Mutating a nanobody against bacterial ribosomal protein uS10

The target is the bacterial small ribosomal subunit protein uS10: MSQKIRIKLKSYDHMLLDKSAEKIVKAVKATGAMVCGPIPLPTHKRIFTVNRSTFVNKKSREQFELSSYKRLIDIYNASKQTVDALTKLEVSSGVEINVKL

The starting binder is a 124-residue nanobody (VHH): DVQLVESGGGLVHPGGSLRLSCAASGRSISTYNMGWFRQAPGKDREFVAAILTINLGEYYADSVQGRFTISRDNDKNSVYLQMNSLKPEDTAVYYCAALKNAFGIYNPSNAKYWGRGTQVTVSS

Predicted structure:
């Protein structure tokens, strides 16, 4: 039974994200399935401000940016061998994976 | 948010059979890949079986292949493990797990939710 599999990857570390996406694409292609992606999705940025609570007279603020990077991989004509490859594939814990049809 | 409760464990003689049940509550398991893991005394938790969503199949550890069968009933929000031809080596606490995704299903660290476990003892 052939089917489409959609994989969404999310991470705060874009280098880790791209490395993981490449690993998935290579493993899937080796099974003969057709792959579209990795496609970058819009980056979500969150900014938060930290006020230092010190005995310093001057107010000091630091802003930190937290960017969430996303990639999309679509797999077509996925076979049992394709799924078997995915079940064995270890991906870094710093990458969140969501698998859909 | 998902609670898993295993049942069906017990004491059985070698060659016997047991059927483990895993009842889920809180959320439907229809969208989860589900698995069974076991932990013998003094050993690490190890993979036993998994049943994936979207008709992607059933997977078994080599040591249980042909003897154990995993199944699910989405209407009852439950997963089952039929264990046949039990051996003393199968003695362990069996845990039901909801898996994060279809990747690395053999690794317990990739499980999202765990049950409390049910004891299975195979002894003559």
């Amino acid at each position: 039974m052939s089917q489409k599999i959609r994989i969404k990857l999310k991470s705060y570390d874009h280098m880790l994200l791209d490395k993981s996406a490449e690993k998935i694409v290579k493993a899937v292609k080796a099974t003969g399935a057709m792959v579209c992606g990795p496609i970058p999705l819009p980056t979500h940025k969150r900014i938060f401000t930290v006020n230092r609570s010190t005995f310093v007279n001057k107010k000091s603020r630091e802003q930190f940016e937290l960017s969430s990077y996303k990639r999309l991989i679509d797999i077509y004509n996925a076979s049992k061998q394709t799924v078997d490859a995915l079940t064995k594939l270890e991906v870094s814990s710093g990458v969140e994976i969501n698998v859909k049809l | 948010d998902v609670q898993l409760v295993e049942s069906g464990g017990g004491l059985v003689h070698p060659g016997g059979s047991l059927r483990l049940s895993c009842a889920a509550s809180g959320r439907s398991i229809s969208t989860y890949n589900m698995g069974w893991f076991r932990q013998a005394p003094g050993k690490d938790r190890e993979f036993v079986a998994a049943i994936l969503t979207i008709n992607l199949g059933e997977y078994y550890a080599d040591s249980v292949q042909g003897r154990f069968t995993i199944s699910r009933d989405n209407d009852k929000n439950s997963v089952y493990l039929q264990m046949n031809s039990l051996k003393p080596e199968d003695t362990a606490v069996y845990y039901c797990a909801a898996l994060k995704n279809a990747f690395g299903i053999y690794n317990p660290s990739n499980a999202k939710y765990w049950g409390r476990g049910t004891q299975v003892t195979v002894s003559s």

The nanobody's CDR2 and CDR3 loops meet the target helix carrying Lys80 to Lys88 and the loop that follows it. CDR3 also reaches target Ile24 on another helix and the strand residues Ile7, Ile97 and Val99. Numbering is sequential along each chain and follows no antibody scheme. All structures and binding effects here are computed; none is measured.

1. Y59N replaces a CDR2 tyrosine that hydrogen-bonds to target Lys80 and Asp84 and rests against Asp84 and Thr87. The mutant is predicted to be strongly affinity-reducing. No reliable bound arrangement emerges, perhaps because asparagine is too short to reach the helix as tyrosine does.

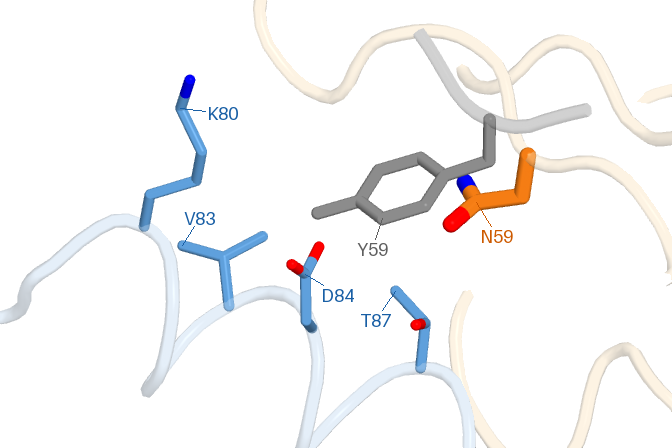
Y59N beside target Lys80, Val83, Asp84 and Thr87, with the old side chain gray, the new one orange and target residues blue. In every panel, a dashed line is a polar contact in that particular model; the description keeps to bonds found in a majority of the models.

2. Y106N changes a CDR3 tyrosine lying against target Thr87 and Lys88. The prediction is a far less potent binder than the running best. The complex cannot be placed with confidence, which suggests that the ring's broad packing surface matters.

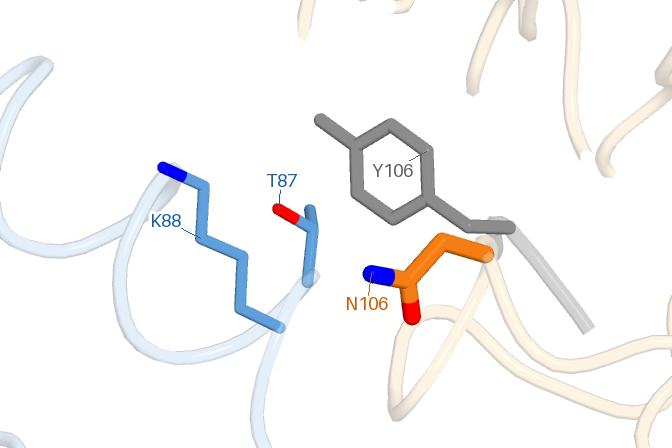
Y106N with target Thr87 and Lys88.

3. N101V alters a CDR3 asparagine that touches target Ile97 and hydrogen-bonds to its backbone. The computed annotation is affinity-reducing. Valine makes no lasting target contact, so it appears to give up a polar interaction without gaining any packing.

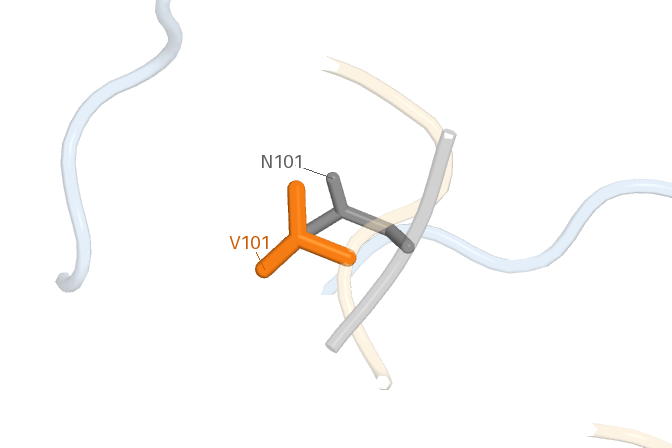
N101V, with the old binder laid onto the new pose and no target residue close enough to draw.

4. G104H adds a side chain to a CDR3 glycine whose backbone hydrogen-bonds to the backbones of target Thr87 and Leu89. The modelled verdict is strongly destabilizing for binding. No convincing pose results; where main chains approach this closely, there is probably little room for a ring.

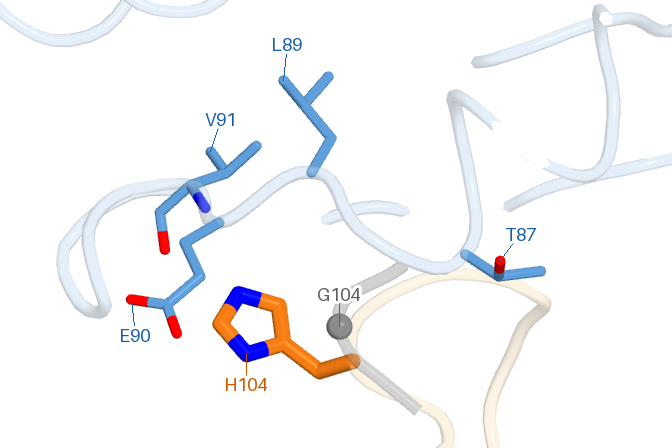
G104H with target Thr87, Leu89, Glu90 and Val91.

5. G104S replaces the same glycine, paired with target Thr87 and Leu89. Computationally, this candidate binds less favorably than the running best. Serine keeps the backbone pairing and adds a hydrogen bond to the backbone of Leu89, so the contacts do not explain the loss. The loop may need a conformation that glycine adopts more easily.

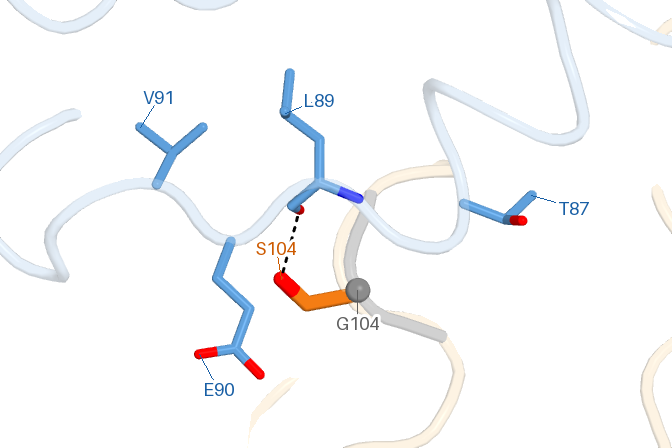
G104S with target Thr87, Leu89, Glu90 and Val91.

6. N110K changes a CDR3 asparagine that has no persistent target contact at this stage. The mutation is classed as reducing predicted affinity. The pose becomes uncertain, and no lost contact accounts for that. An effect on the shape of CDR3 is one possibility.

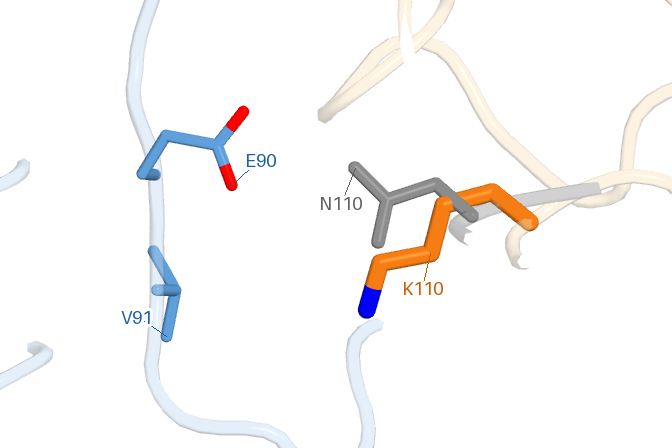
N110K with target Glu90 and Val91.

7. N101S shortens the asparagine that bonds to the backbone of target Ile97. The binder is predicted to become more potent, and this candidate replaces the starting design as the running best. Ser101 only grazes Ile97, but binder Asn107 gains a hydrogen bond to target Glu90. A small polar residue may let the rest of CDR3 settle better.

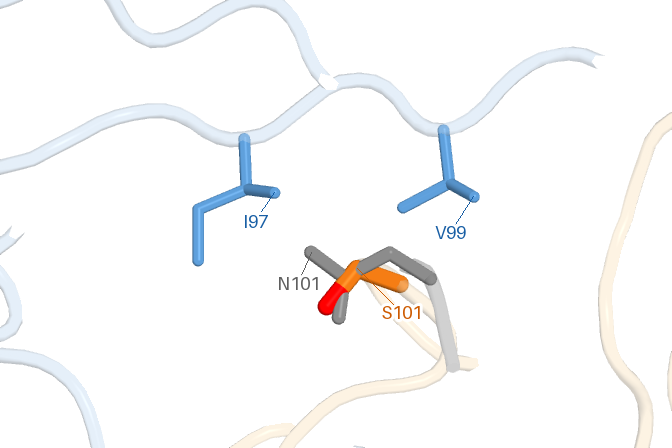
N101S with target Ile97 and Val99.

8. Y106H swaps the tyrosine that packs against target Thr87 and Lys88 and now also hydrogen-bonds to Thr87. The computed annotation is strongly affinity-reducing. As with asparagine, no dependable pose is found. A smaller, more polar ring apparently cannot supply tyrosine's reach and surface.

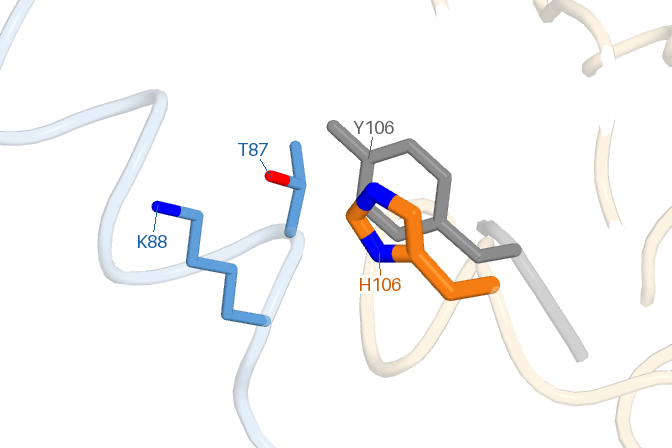
Y106H with target Thr87 and Lys88.

9. Y59F removes the hydroxyl from the tyrosine that hydrogen-bonds to target Lys80 and Asp84. The predicted verdict is destabilizing for binding. Phenylalanine lies against target Val83, Asp84 and Thr87, but the hydrogen bonds disappear, and binder Leu56 loses contact with target Leu101. The hydroxyl seems to contribute something that ring packing cannot replace.

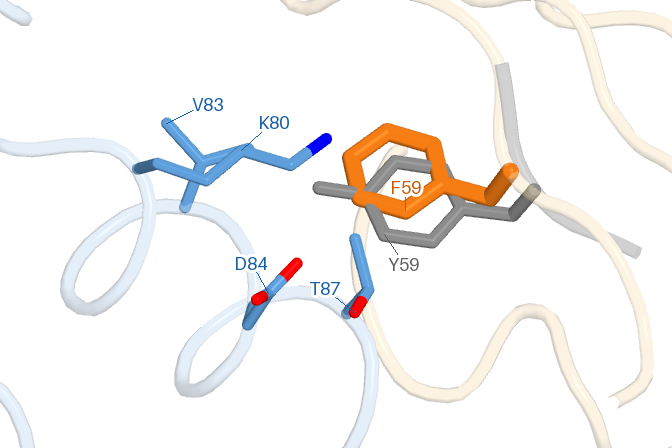
Y59F with target Lys80, Val83, Asp84 and Thr87.

10. A102I enlarges a CDR3 alanine that only brushes target Leu86 and Thr87. Computationally, it binds more favorably than the running best, and it is carried forward with N101S. Ile102 packs against target Leu86 and Val99, while binder Phe103 gives up its Val99 contact. The larger aliphatic side chain probably fills hydrophobic space between helix and strand.

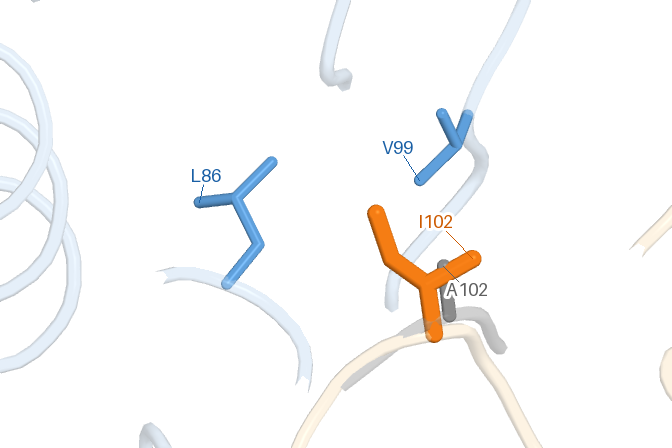
A102I with target Leu86 and Val99.

11. Y59E puts an acid in place of the tyrosine bonded to target Lys80 and Asp84. The mutant is predicted to be affinity-reducing. Glu59 forms a salt bridge with Lys80 and touches target Thr87, but it sits near the negatively charged Asp84, and repulsion may offset the gain. The surroundings shift too: binder Ile54 meets target Val83, binder Leu56 trades Val83 for target Ser79 and Lys80, and binder Tyr106 and Asn107 lose their hydrogen bonds to the target.

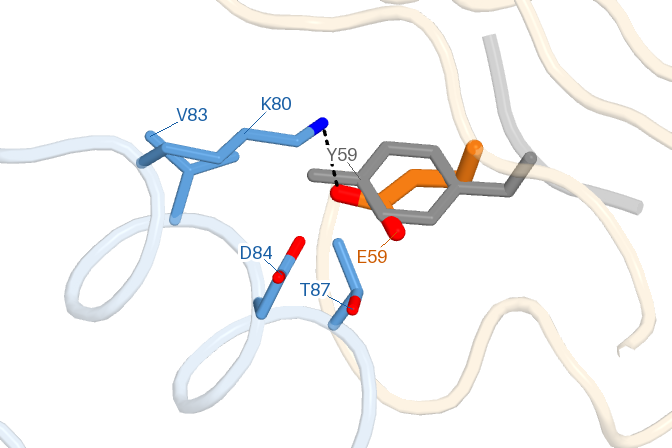
Y59E with target Lys80, Val83, Asp84 and Thr87.

12. F103W enlarges the CDR3 phenylalanine seated among target Ile7, Ile24, Leu86, Leu89, Val91 and Ile97. This is expected to leave the binder far less potent than the running best. No trustworthy pose remains, suggesting that this hydrophobic pocket accepts a phenyl ring but not the bulkier indole.

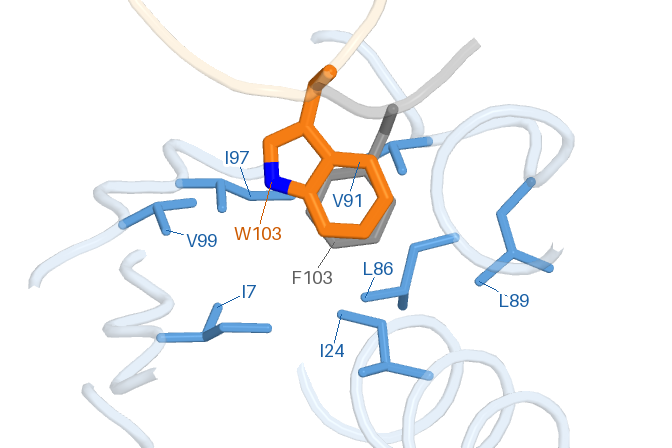
F103W with target Ile7, Ile24, Leu86, Leu89, Val91, Ile97 and Val99.

13. G104S returns, now on the N101S+A102I background, where the glycine still pairs with target Thr87 and Leu89. The computed annotation is again affinity-reducing. Serine keeps that pairing and adds its bond to the Leu89 backbone, but binder Tyr106 loses its hydrogen bond to Thr87, and binder Asn107 and Asn110 lose theirs to target Glu90. Even a small side chain here may displace the loop downstream.

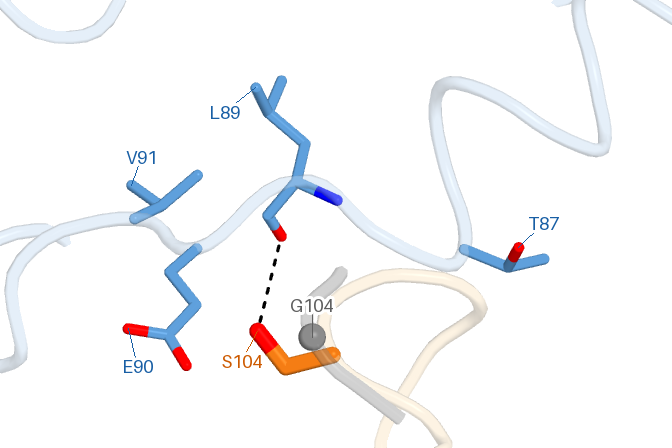
G104S with target Thr87, Leu89, Glu90 and Val91 drawn alongside.

14. G104P puts proline at the glycine bonded to the backbones of target Thr87 and Leu89. The modelled verdict is strongly destabilizing for binding. The binder finds no well-defined placement. Proline lacks a backbone NH and restricts backbone angles, either of which could disrupt the pairing.

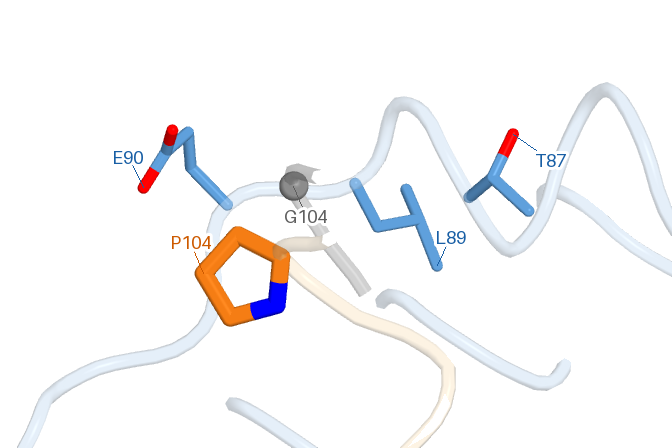
G104P with target Thr87, Leu89 and Glu90.

15. I102L moves the branch point of the side chain touching target Leu86 and Val99. Computationally, this candidate binds comparably to the running best, so Ile102 stays. Leucine reaches the same residues, which suggests that hydrophobic bulk matters more here than exact shape.

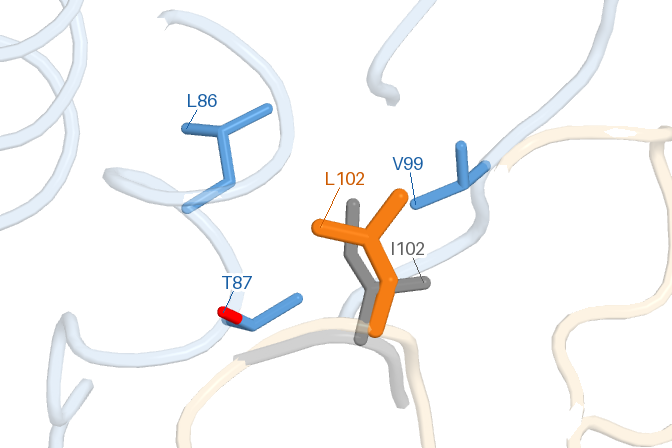
I102L with target Leu86, Thr87 and Val99.

16. I105E changes a CDR3 isoleucine that rests on target Thr87 and bonds to it backbone to backbone. The mutant is classed as greatly reducing predicted affinity. No reliable complex emerges. Glutamate could in principle keep the backbone bond, so lost nonpolar packing or a partly buried charge is the likelier cause.

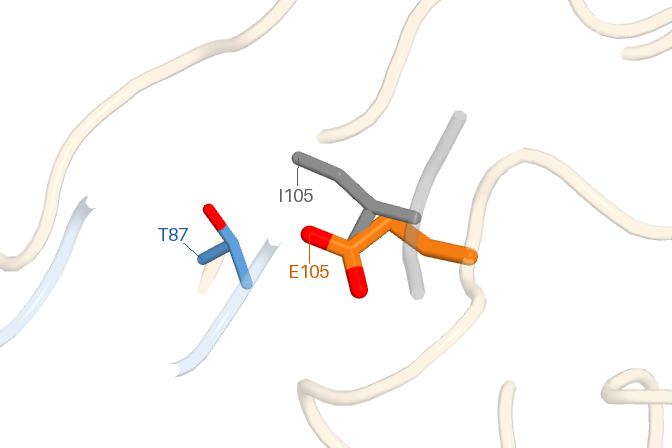
I105E with target Thr87.

17. S101Y replaces the serine that, in the running best, lies against target Ile97. The prediction is a far less potent binder. Tyrosine also touches Ile97, but binder Asn107 loses its hydrogen bond to target Glu90. That bond first appears with Ser101, so bulk here may undo the loop's fit, though the contacts alone hardly explain so large a drop.

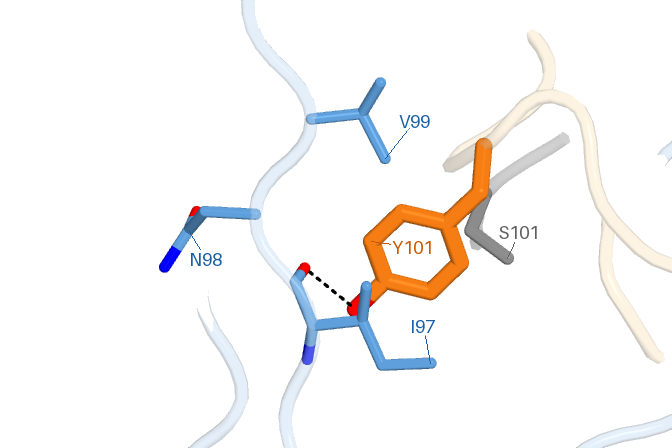
S101Y with target Ile97, Asn98 and Val99.

18. I105V takes a carbon off the isoleucine that packs and backbone-pairs with target Thr87. The computed annotation is affinity-reducing. Valine preserves those interactions, but binder Tyr106 loses its hydrogen bond to Thr87. The full isoleucine side chain may help position its neighbor.

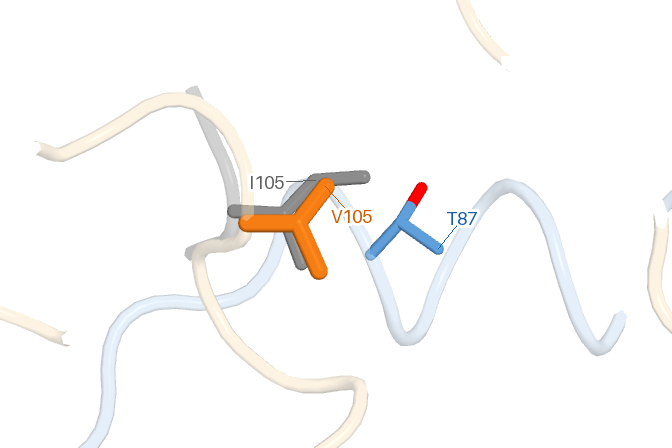
I105V with target Thr87.

19. G57L adds a side chain to a CDR2 glycine with no consistent target contact. The predicted verdict is stabilizing for binding, and the mutation is kept. Leu57 packs against target Met1 and Val83. Binder Leu56 leaves Val83, while binder Ile54 gains contacts with target Gln3, Ile5 and Val83. The benefit probably comes from CDR2 covering more surface, out toward the target's N-terminus.

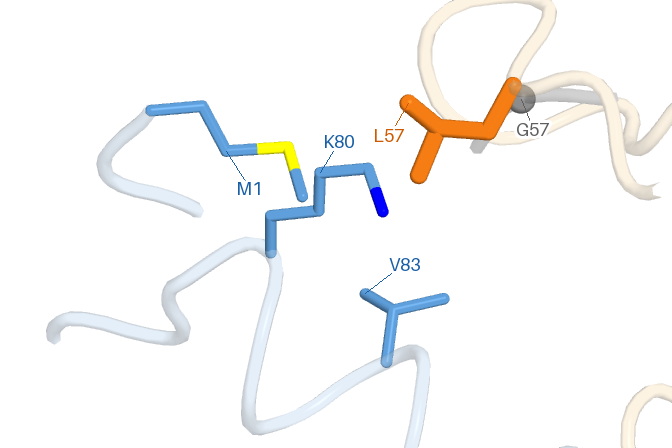
G57L with target Met1, Lys80 and Val83.

The best design overall is G57L+N101S+A102I, which has a confidently modelled interface and is predicted to bind far better than the start: DVQLVESGGGLVHPGGSLRLSCAASGRSISTYNMGWFRQAPGKDREFVAAILTINLLEYYADSVQGRFTISRDNDKNSVYLQMNSLKPEDTAVYYCAALKSIFGIYNPSNAKYWGRGTQVTVSS

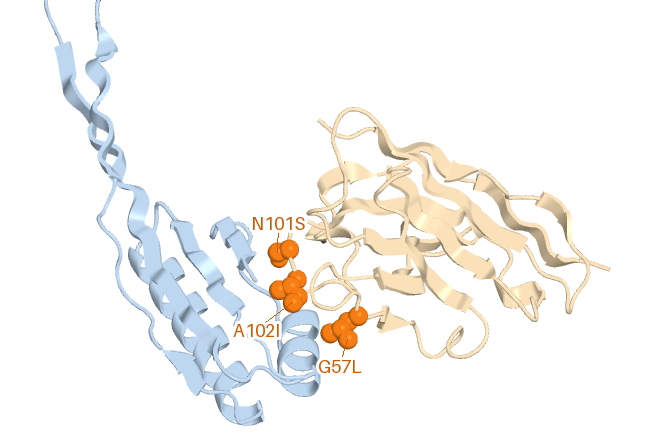
The final complex, with the target pale blue, the binder pale orange and the side chains that differ from the start as orange spheres.

Against this target, the predictions favor a CDR3 that combines hydrophobic packing with close backbone pairing. Binder Phe103 occupies the pocket around target Ile7, Ile24 and Leu89, with isoleucine or leucine at binder position 102 against target Leu86. Binder Gly104 pairs with the backbone of target Thr87 and Leu89, and binder Ile105 and Tyr106 cover Thr87, the tyrosine also reaching target Lys88. Small, polar serine is preferred at binder position 101, apparently helping binder Asn107 reach target Glu90, which binder Asn110 also hydrogen-bonds in the final design.

In CDR2, the predictions favor Tyr59, whose ring and hydroxyl suit the helix face around target Asp84, and leucine at position 57, against target Met1 and Val83. Across the binder, they disfavor every tested replacement of Tyr59, Gly104, Ile105 and Tyr106, along with tryptophan at 103, valine or tyrosine at 101 and lysine at 110. They also caution against judging a mutation by a new bond alone: Ser104 and Glu59 each make a new polar contact, yet both lower predicted affinity.